A binder at this site on Gar1, a component of the H/ACA RNA-protein complex from Methanobrevibacter, faced a mixed chemical problem. Aspartates and lysines lay among tyrosine rings and aliphatic side chains, on a surface made mostly of strands and loops. Covering the nonpolar parts could release water, but any charged group covered along with them would need a new partner.

The target sequence was: MSMNYLGTVLHISNSGKLIARSNTTPPSGAFIYNNDKNKVGKIANVFGPTKKPFIAINLFKSVDKNSFLSADDLYVSLNSQKRKRRGQHGKKKKKKN

The starting binder, a nanobody of 118 residues, was: QVQLVESGGGLVQPGGSLRLSCVASGFTVSSYNMNWFRQAPGKEREFVAGVFAYDGSTYYADSVKGRFTVSRDDAKNTVYLQMNSLKPEDTGVYYCKRYDRALRTSLWGQGTQVTVSS

Modelled complex:
């Protein structure tokens, strides 16, 4: 359950998605958090330059899209229930955390 | 009135270590997410490491995980960046940042130069 830095808010798109700029490509479907560690949505799309991508975020309905300001920091958590844990040699099961 | 001052940069050989300090004045560092960024000549500023307000949990760019450690000393109102196993690609000016959402502004320090060269 570690959080990483995603990038900064740019604006709300015409379709109502939160648009951010990042210097890394985040995992698809990752959860997005605001500065207060409140979950605000999920990554919808990643587009633009590979080195500095734009990130489109579907905000949850409970989240006020007008509460975001340009240059707000956003954070991302891997939603790894991940399950991968683990595993084993292909036939056993797995995971933790 | 509010201020961040970085220090501890310098010239170091590859594989060496440095510890950067970011001393805050005019506000309590534990009340904000505090982030380190760096900028090499001709490149855009990039995130390095940060520490969350209050609980102090930390997060890192992939390029520095396992080599850098960010920490916060609330009694000294200071954020540290311990940099180990330094590489030439770590060269740049290192800044600490606080973003204030209510004021819609970022507070940056003046930066401290880190040069990793043989």
């Amino acid at each position: 359950m570690s959080m990483n830095y995603l990038g900064t808010v740019l604006h709300i798109s015409n379709s109502g998605k939160l648009i951010a700029r990042s210097n890394t490509t985040p995992p698809s479907g990752a959860f997005i958090y605001n500065n207060d560690k409140n979950k605000v949505g999920k990554i919808a799309n990643v587009f633009g330059p590979t080195k500095k991508p734009f990130i489109a975020i579907n905000l949850f309905k409970s989240v006020d899209k007008n509460s975001f300001l340009s240059a707000d920091d956003l954070y991302v958590s891997l939603n790894s229930q991940k399950r991968k844990r683990r595993g084993q040699h292909g036939k056993k099961k797995k995971k933790k955390n | 009135q509010v201020q961040l001052v970085e220090s501890g940069g310098g010239l170091v050989q590859p594989g060496g270590s440095l510890r950067l300090s970011c001393v805050a004045s005019g506000f309590t560092v534990s009340s904000y997410n505090m982030n380190w960024f760096r900028q090499a000549p001709g490149k855009e500023r990039e995130f390095v490491a940060g520490v969350f307000a209050y609980d102090g949990s930390t997060y890192y760019a992939d390029s520095v995980k396992g080599r850098f450690t960010v920490s916060r000393d609330d009694a000294k109102n200071t954020v540290y960046l311990q940099m180990n196993s330094l590489k030439p690609e770590d060269t740049g000016v290192y800044y600490c940042k606080r973003y204030d959402r209510a004021l819609r502004t970022s507070l940056w320090g003046q930066g401290t130069q880190v040069t990793v060269s043989s």

Residues are numbered sequentially along each chain, without an antibody numbering scheme. All structures and effects on binding described here were computed, and none was measured in a laboratory. Each mutant was made from, and compared with, the best design up to that point, called the reference.

At the start, the binder's Phe47, Phe52 and Tyr59 lay against a target patch formed by Met3, Tyr5 and Tyr75. Its Glu44, Asp55, Lys97 and Arg101 formed salt bridges with the target's Lys52, Lys37, Asp73 and Asp36, respectively.

## Mutant 1: position 99

Swapping tyrosine 99 to phenylalanine, in CDR3, tightened the predicted grip on the target. The tyrosine had rested against the target's Asp72 and hydrogen bonded to it, whereas phenylalanine kept only the packing. A hydroxyl must give up water to bond across an interface, and this one may not have repaid that cost. The mutant became the reference.

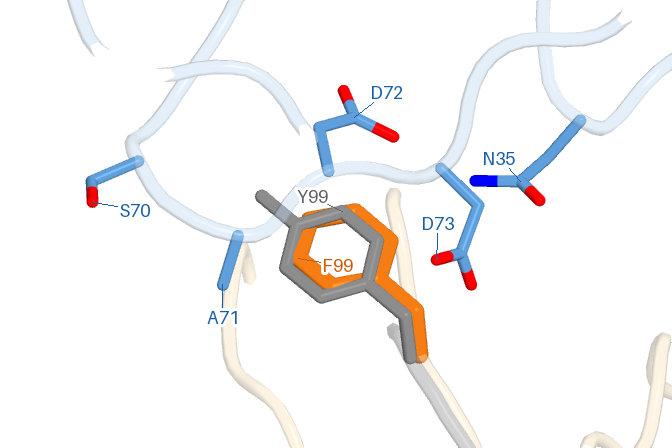
Tyrosine 99 to phenylalanine near target Ala71, Asp72 and Asp73, with the old binder laid onto the new pose, the old side chain gray, the new one orange and target residues blue. The close-ups each come from a single predicted structure, whose polar contacts are dashed; the text goes by what most predictions agree on, which may be fewer bonds.

## Mutant 2: position 104

Here arginine 104 to asparagine, in CDR3, sharply lowered predicted binding. In the reference, the arginine lay along the target's Ser67 and Leu69 and hydrogen bonded to the backbone of Asn66 and Ser67. Asparagine retained only the Leu69 contact, and a bond from the binder's Phe47 backbone to target Asn23 also disappeared. The short, neutral amide probably could not replace arginine's reach and charge. The swap was dropped.

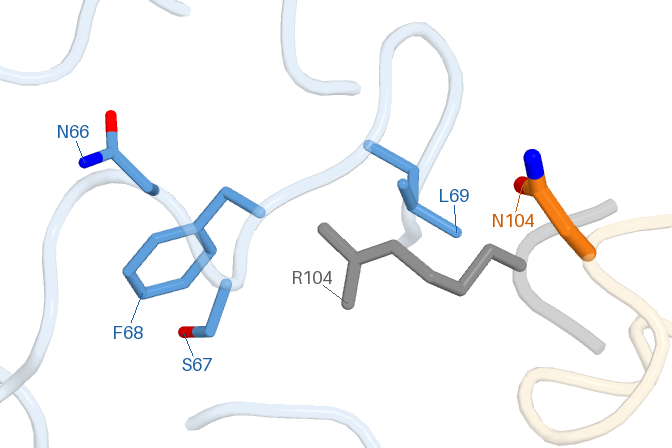
Arginine 104 to asparagine beside target Asn66, Ser67, Phe68 and Leu69.

## Mutant 3: positions 102 and 106

With alanine 102 to glutamate and serine 106 to proline, both in CDR3, the binder's modelled hold tightened. Position 102 had no steady target contact before or after. Serine had only grazed the target's Ala71, while proline settled against it, a plausible fit between a small nonpolar ring and a methyl group. In the framework, Glu44 and Glu46 gained packing against target Lys52 and Asn23, although the binder's Arg104 lost its Asn66 bond and Ser67 packing. Neither swap could be credited separately, and both entered the reference.

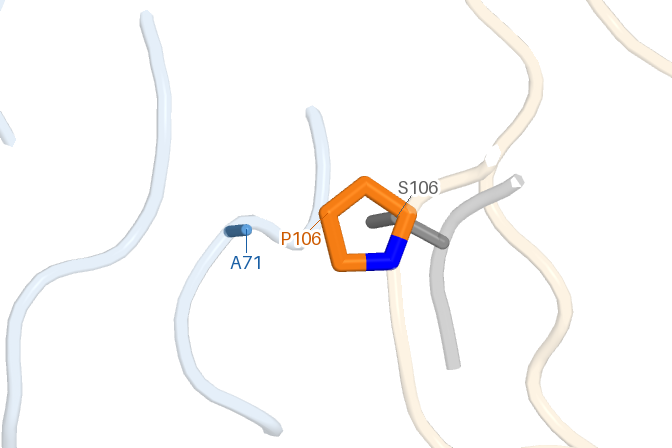
Serine 106 to proline next to target Ala71.

## Mutant 4: positions 56 and 59

In the modelled complex, the mutant carrying glycine 56 to tyrosine and tyrosine 59 to phenylalanine, both in CDR2, bound far less favorably than the reference. Position 56 stayed clear of the target. Tyr59 had packed against the target's Tyr5 and Tyr75 and hydrogen bonded to the latter, but phenylalanine met only Asn4. The binder's Asn33 also lost its bond to Tyr75. The hydroxyl may have held the ring in place, though the loss of glycine could have contributed too. Neither swap was kept.

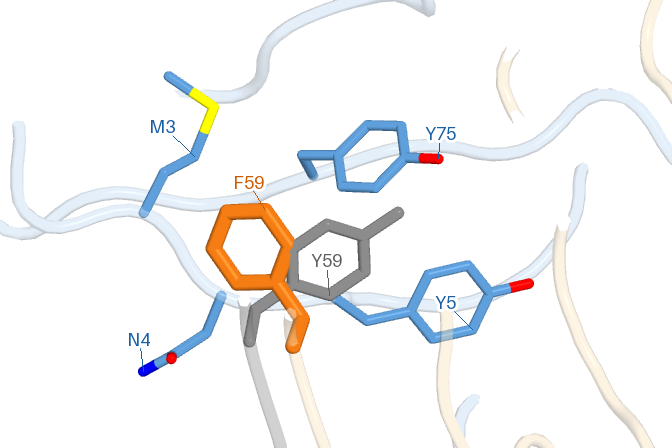
Tyrosine 59 to phenylalanine among target Met3, Asn4, Tyr5 and Tyr75.

## Mutant 5: position 99

The computed grip of the phenylalanine 99 to tryptophan mutant loosened. By this stage Phe99 touched the target's Leu69, Ala71 and Asp72. Tryptophan hydrogen bonded to Asp72 and packed against it and target Asn35, but left Leu69 and Ala71, while the bond from binder Asn33 to target Tyr75 broke. As with tyrosine, a ring bearing a donor seemed to suit this spot less well than a plain one. Phenylalanine stayed.

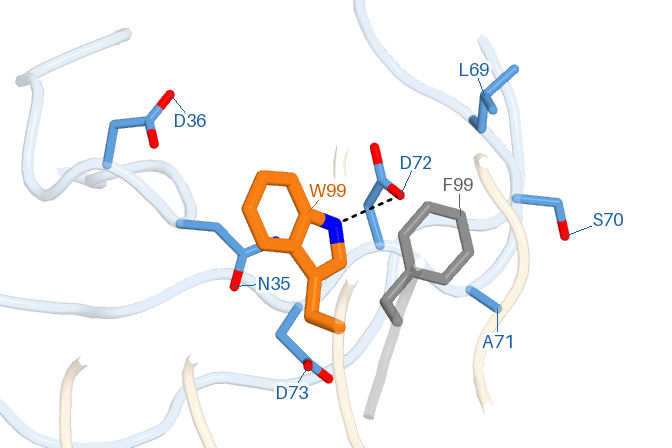
Phenylalanine 99 to tryptophan near target Asn35, Leu69, Ala71 and Asp72.

## Mutant 6: positions 97 and 106

Together, lysine 97 to arginine and proline 106 to phenylalanine greatly lowered predicted binding. Lys97, at the base of CDR3, had both bridged to the target's Asp73 and hydrogen bonded to the backbone of Ala71. Arginine kept only the salt bridge. Phenylalanine merely brushed target Ser70, Ala71 and Asp72, where proline had sat firmly against Ala71. The larger side chains may have fitted this corner poorly, but their effects could not be separated. Both were discarded.

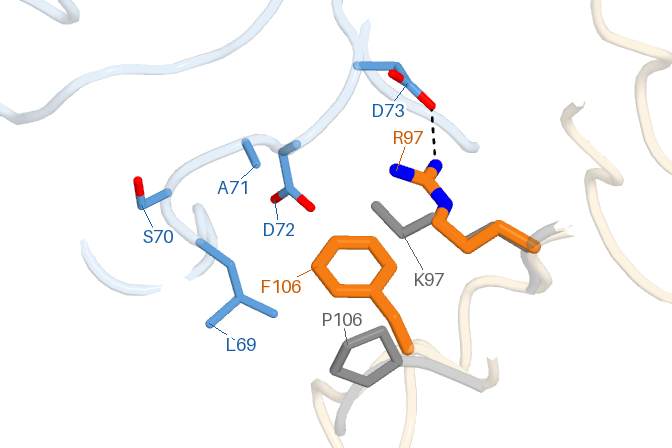
Lysine 97 to arginine and proline 106 to phenylalanine near target Ala71, Asp72 and Asp73, with the old binder laid onto the new pose.

## Mutant 7: positions 101 and 104

With arginine 101 to glutamine and arginine 104 to phenylalanine, the predicted hold loosened greatly. In the reference, Arg101 formed a salt bridge with the target's Asp72 and bonded to the Ser67 backbone, while Arg104 rested on Leu69. The mutant could not be placed reliably, so its contacts were unknown. Removing two positive charges from CDR3 near an acidic patch was a plausible cause. Both arginines were retained.

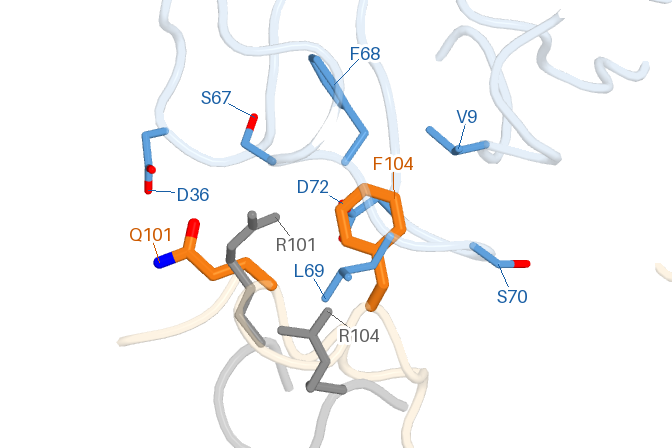
Arginine 101 to glutamine and arginine 104 to phenylalanine near target Ser67, Leu69 and Asp72, with the mutant laid onto the earlier design's pose.

## Mutant 8: position 104

The arginine 104 to lysine mutant was modelled to bind less favorably than the reference. Both side chains lay against the target's Leu69, and the only contact lost was the packing of binder Glu44 on target Lys52, which explained little. The penalty was smaller than with asparagine, suggesting that a long, positive side chain supplied part of what arginine offered. The reference stood.

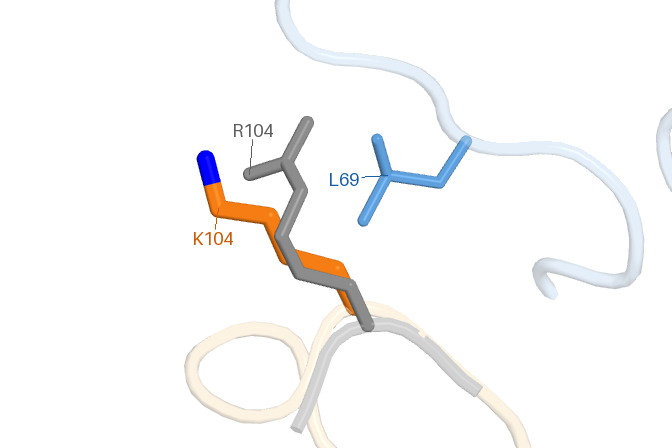
Arginine 104 to lysine beside target Leu69.

## Mutant 9: position 97

Swapping lysine 97 to tyrosine greatly loosened the predicted grip. No dependable pose emerged. A bulky, neutral phenol could not reproduce lysine's salt bridge to the target's Asp73, and was probably ill placed to reach the Ala71 backbone. Since this swap was made alone, it showed that position 97 mattered in its own right. Lysine was kept.

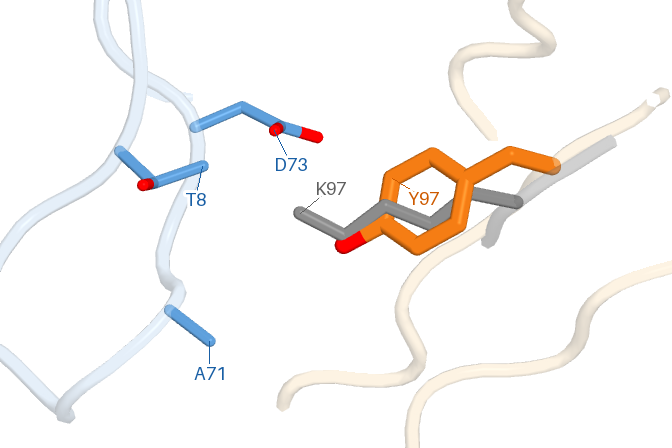
Lysine 97 to tyrosine near target Thr8, Ala71 and Asp73.

## Mutant 10: position 106

Here proline 106 to aspartate sharply lowered computed binding, and the binder's placement became uncertain. Proline had offered a nonpolar face to the target's Ala71. Aspartate would instead have brought a negative charge toward that methyl group and the neighboring Asp72 and Asp73, while freeing a backbone that proline had restrained. Either effect might have been costly, and proline remained.

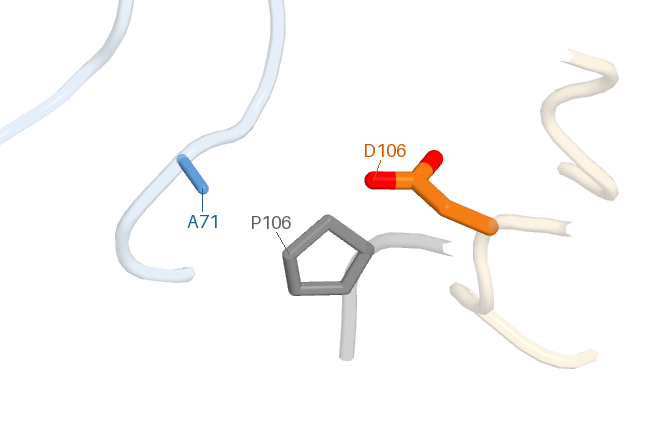
Proline 106 to aspartate next to target Ala71.

## Mutant 11: position 59

With tyrosine 59 to arginine, the modelled hold became much weaker, and no trustworthy arrangement of the complex was found. Arginine can donate hydrogen bonds, but its flexible, charged side chain was presumably a poor substitute for a phenol seated against the target's Tyr5 and Tyr75. Taken with the phenylalanine double mutant, this suggested a preference for ring and hydroxyl together. The swap was dropped.

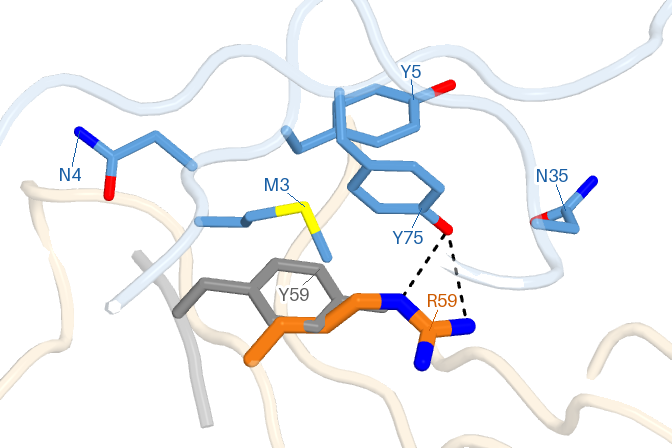
Tyrosine 59 to arginine near target Met3, Tyr5 and Tyr75.

## Mutant 12: positions 97 and 99

The mutant combining lysine 97 to tyrosine with phenylalanine 99 to methionine was predicted to bind far less favorably than the reference. It gave no reliable pose to compare with the lysine's bridge to target Asp73 or the ring's packing across Leu69, Ala71 and Asp72. Tyrosine 97 alone had already caused a large predicted loss, so little could be learned about methionine. Neither swap was carried forward.

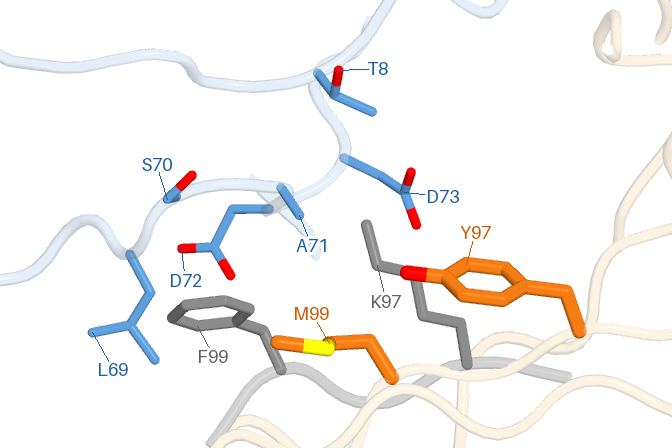
Lysine 97 to tyrosine and phenylalanine 99 to methionine near target Leu69, Ala71, Asp72 and Asp73.

## Mutant 13: position 56

The predicted grip of the glycine 56 to glutamine mutant loosened. Neither residue touched the target steadily. The adjacent Ser57 gained a hydrogen bond to target Lys37, but the framework residues Glu44, Arg45 and Glu46 lost contacts with target Arg21, Lys52 and Asn23, respectively. Glycine may have allowed a CDR2 conformation that larger residues disfavored, which would also fit the earlier double mutant with tyrosine here. Glycine stayed.

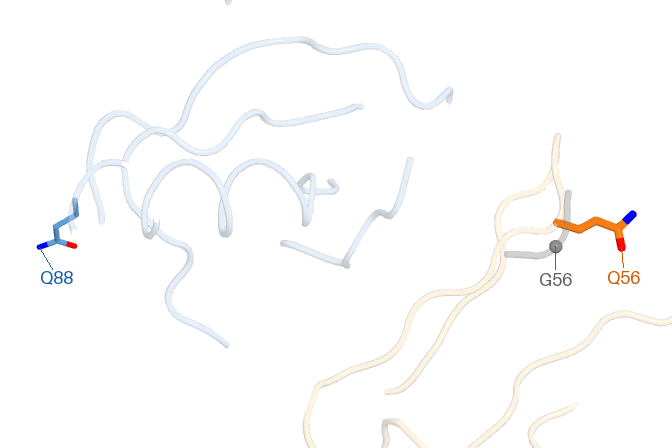
Glycine 56 to glutamine, shown with target Gln88.

## Mutant 14: position 104

Here arginine 104 to leucine greatly lowered predicted binding. Leucine still packed against the target's Leu69, and only the contact of binder Glu46 with target Asn23 was lost, so contacts hardly accounted for the size of the effect. Asparagine and leucine, both shorter and neutral, had each fared worse than lysine. Length or positive charge therefore seemed to matter more than a hydrophobic match to Leu69. Arginine was kept.

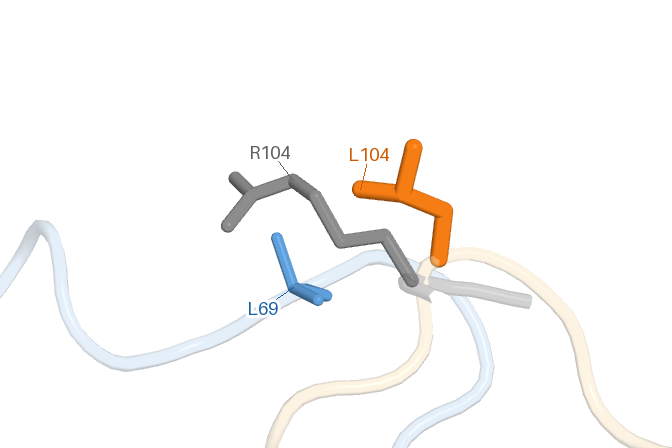
Arginine 104 to leucine beside target Leu69.

## Mutant 15: positions 35 and 106

With asparagine 35 to glutamine in CDR1 and proline 106 to leucine in CDR3, the computed hold loosened. The binder's Asn35 had hydrogen bonded to both Asp73 and Tyr75 of the target, but the longer glutamine reached only Asp73. Leucine made just glancing contact with target Ala71, and several framework contacts were lost. Each swap preserved chemical character while altering shape, and either could have spoiled the fit. Both were set aside.

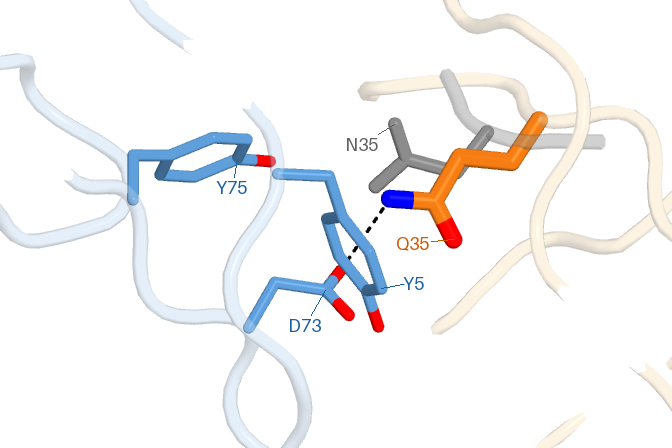
Asparagine 35 to glutamine near target Tyr5, Asp73 and Tyr75.

## Mutant 16: position 54

In the modelled complex, the tyrosine 54 to isoleucine mutant bound more favorably than the reference. This CDR2 tyrosine had made no steady target contact, whereas isoleucine packed against Asp36 and Lys37. Charged residues also have nonpolar stems, which a compact, branched side chain could plausibly cover. The binder's Asp55 gained packing on Lys37, Ser57 bonded to it, and Arg101 reached target Leu69. These gains apparently outweighed the loss of the bonds from binder Asn35 to target Asp73 and Tyr75, and of the Glu44 bridge to target Arg21. The mutant became the reference.

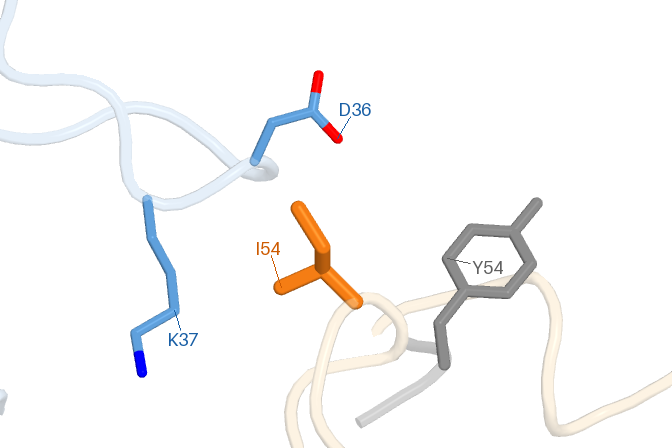
Tyrosine 54 to isoleucine near target Asp36 and Lys37, with the old binder laid onto the new pose.

## Mutant 17: position 99

Returning phenylalanine 99 to tyrosine greatly loosened the predicted grip. Like tryptophan, tyrosine hydrogen bonded to the target's Asp72 and packed on it and on target Asn35, abandoning Leu69 and Ala71. The bond from binder Asn33 to target Tyr75 again broke. The donor seemed to draw the ring away from its nonpolar seat. Phenylalanine was retained.

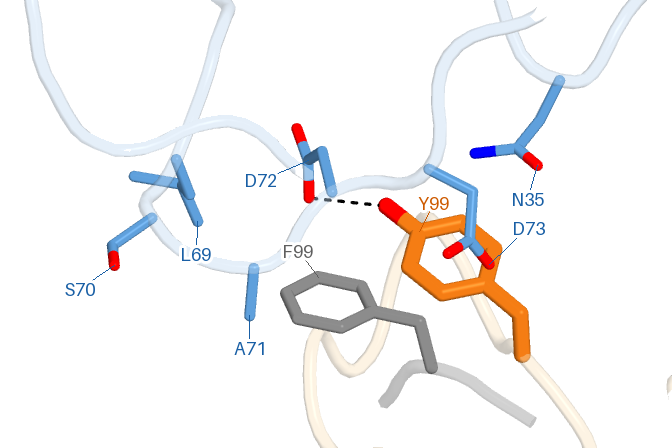
Phenylalanine 99 to tyrosine near target Asn35, Leu69, Ala71 and Asp72.

## What the site favored

The best design was mutant 16, which carried tyrosine 54 to isoleucine, tyrosine 99 to phenylalanine, alanine 102 to glutamate and serine 106 to proline. It was predicted to bind far better than the starting nanobody, with a confidently modelled interface.

Its sequence was: QVQLVESGGGLVQPGGSLRLSCVASGFTVSSYNMNWFRQAPGKEREFVAGVFAIDGSTYYADSVKGRFTVSRDDAKNTVYLQMNSLKPEDTGVYYCKRFDRELRTPLWGQGTQVTVSS

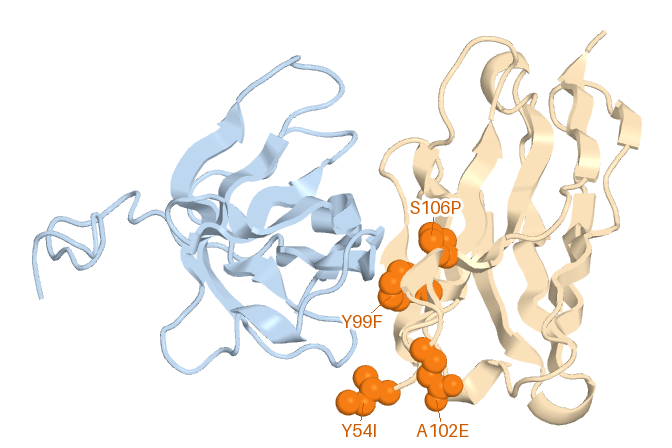
The whole final complex, with the target pale blue, the binder pale orange and the side chains that differ from the start as orange spheres.

Along the target's stretch from Ser67 to Asp73, the predictions favored close nonpolar packing flanked by positive charges. In the binder, that meant a plain phenyl ring at 99, proline at 106 against Ala71, lysine at 97 opposite Asp73, and arginine at 104 over Leu69. Arg101 bridged to Asp72, although it was never varied alone.

Elsewhere they favored tyrosine at binder position 59 against target Tyr5 and Tyr75, isoleucine at 54 against Asp36 and Lys37, and glycine at 56. The binder's Phe37, Phe47 and Phe52 added aromatic packing, Asn33 bonded to target Asn35 and Tyr75, and Glu44 and Asp55 paired with target Lys52 and Lys37, but none of these was tested.

The predictions argued against a donor-bearing ring at binder position 99, neutral replacements at 97 or 104, an acid at 106 and arginine at 59. An added hydrogen bond was no guarantee of better predicted binding, especially when it came at the expense of nonpolar packing.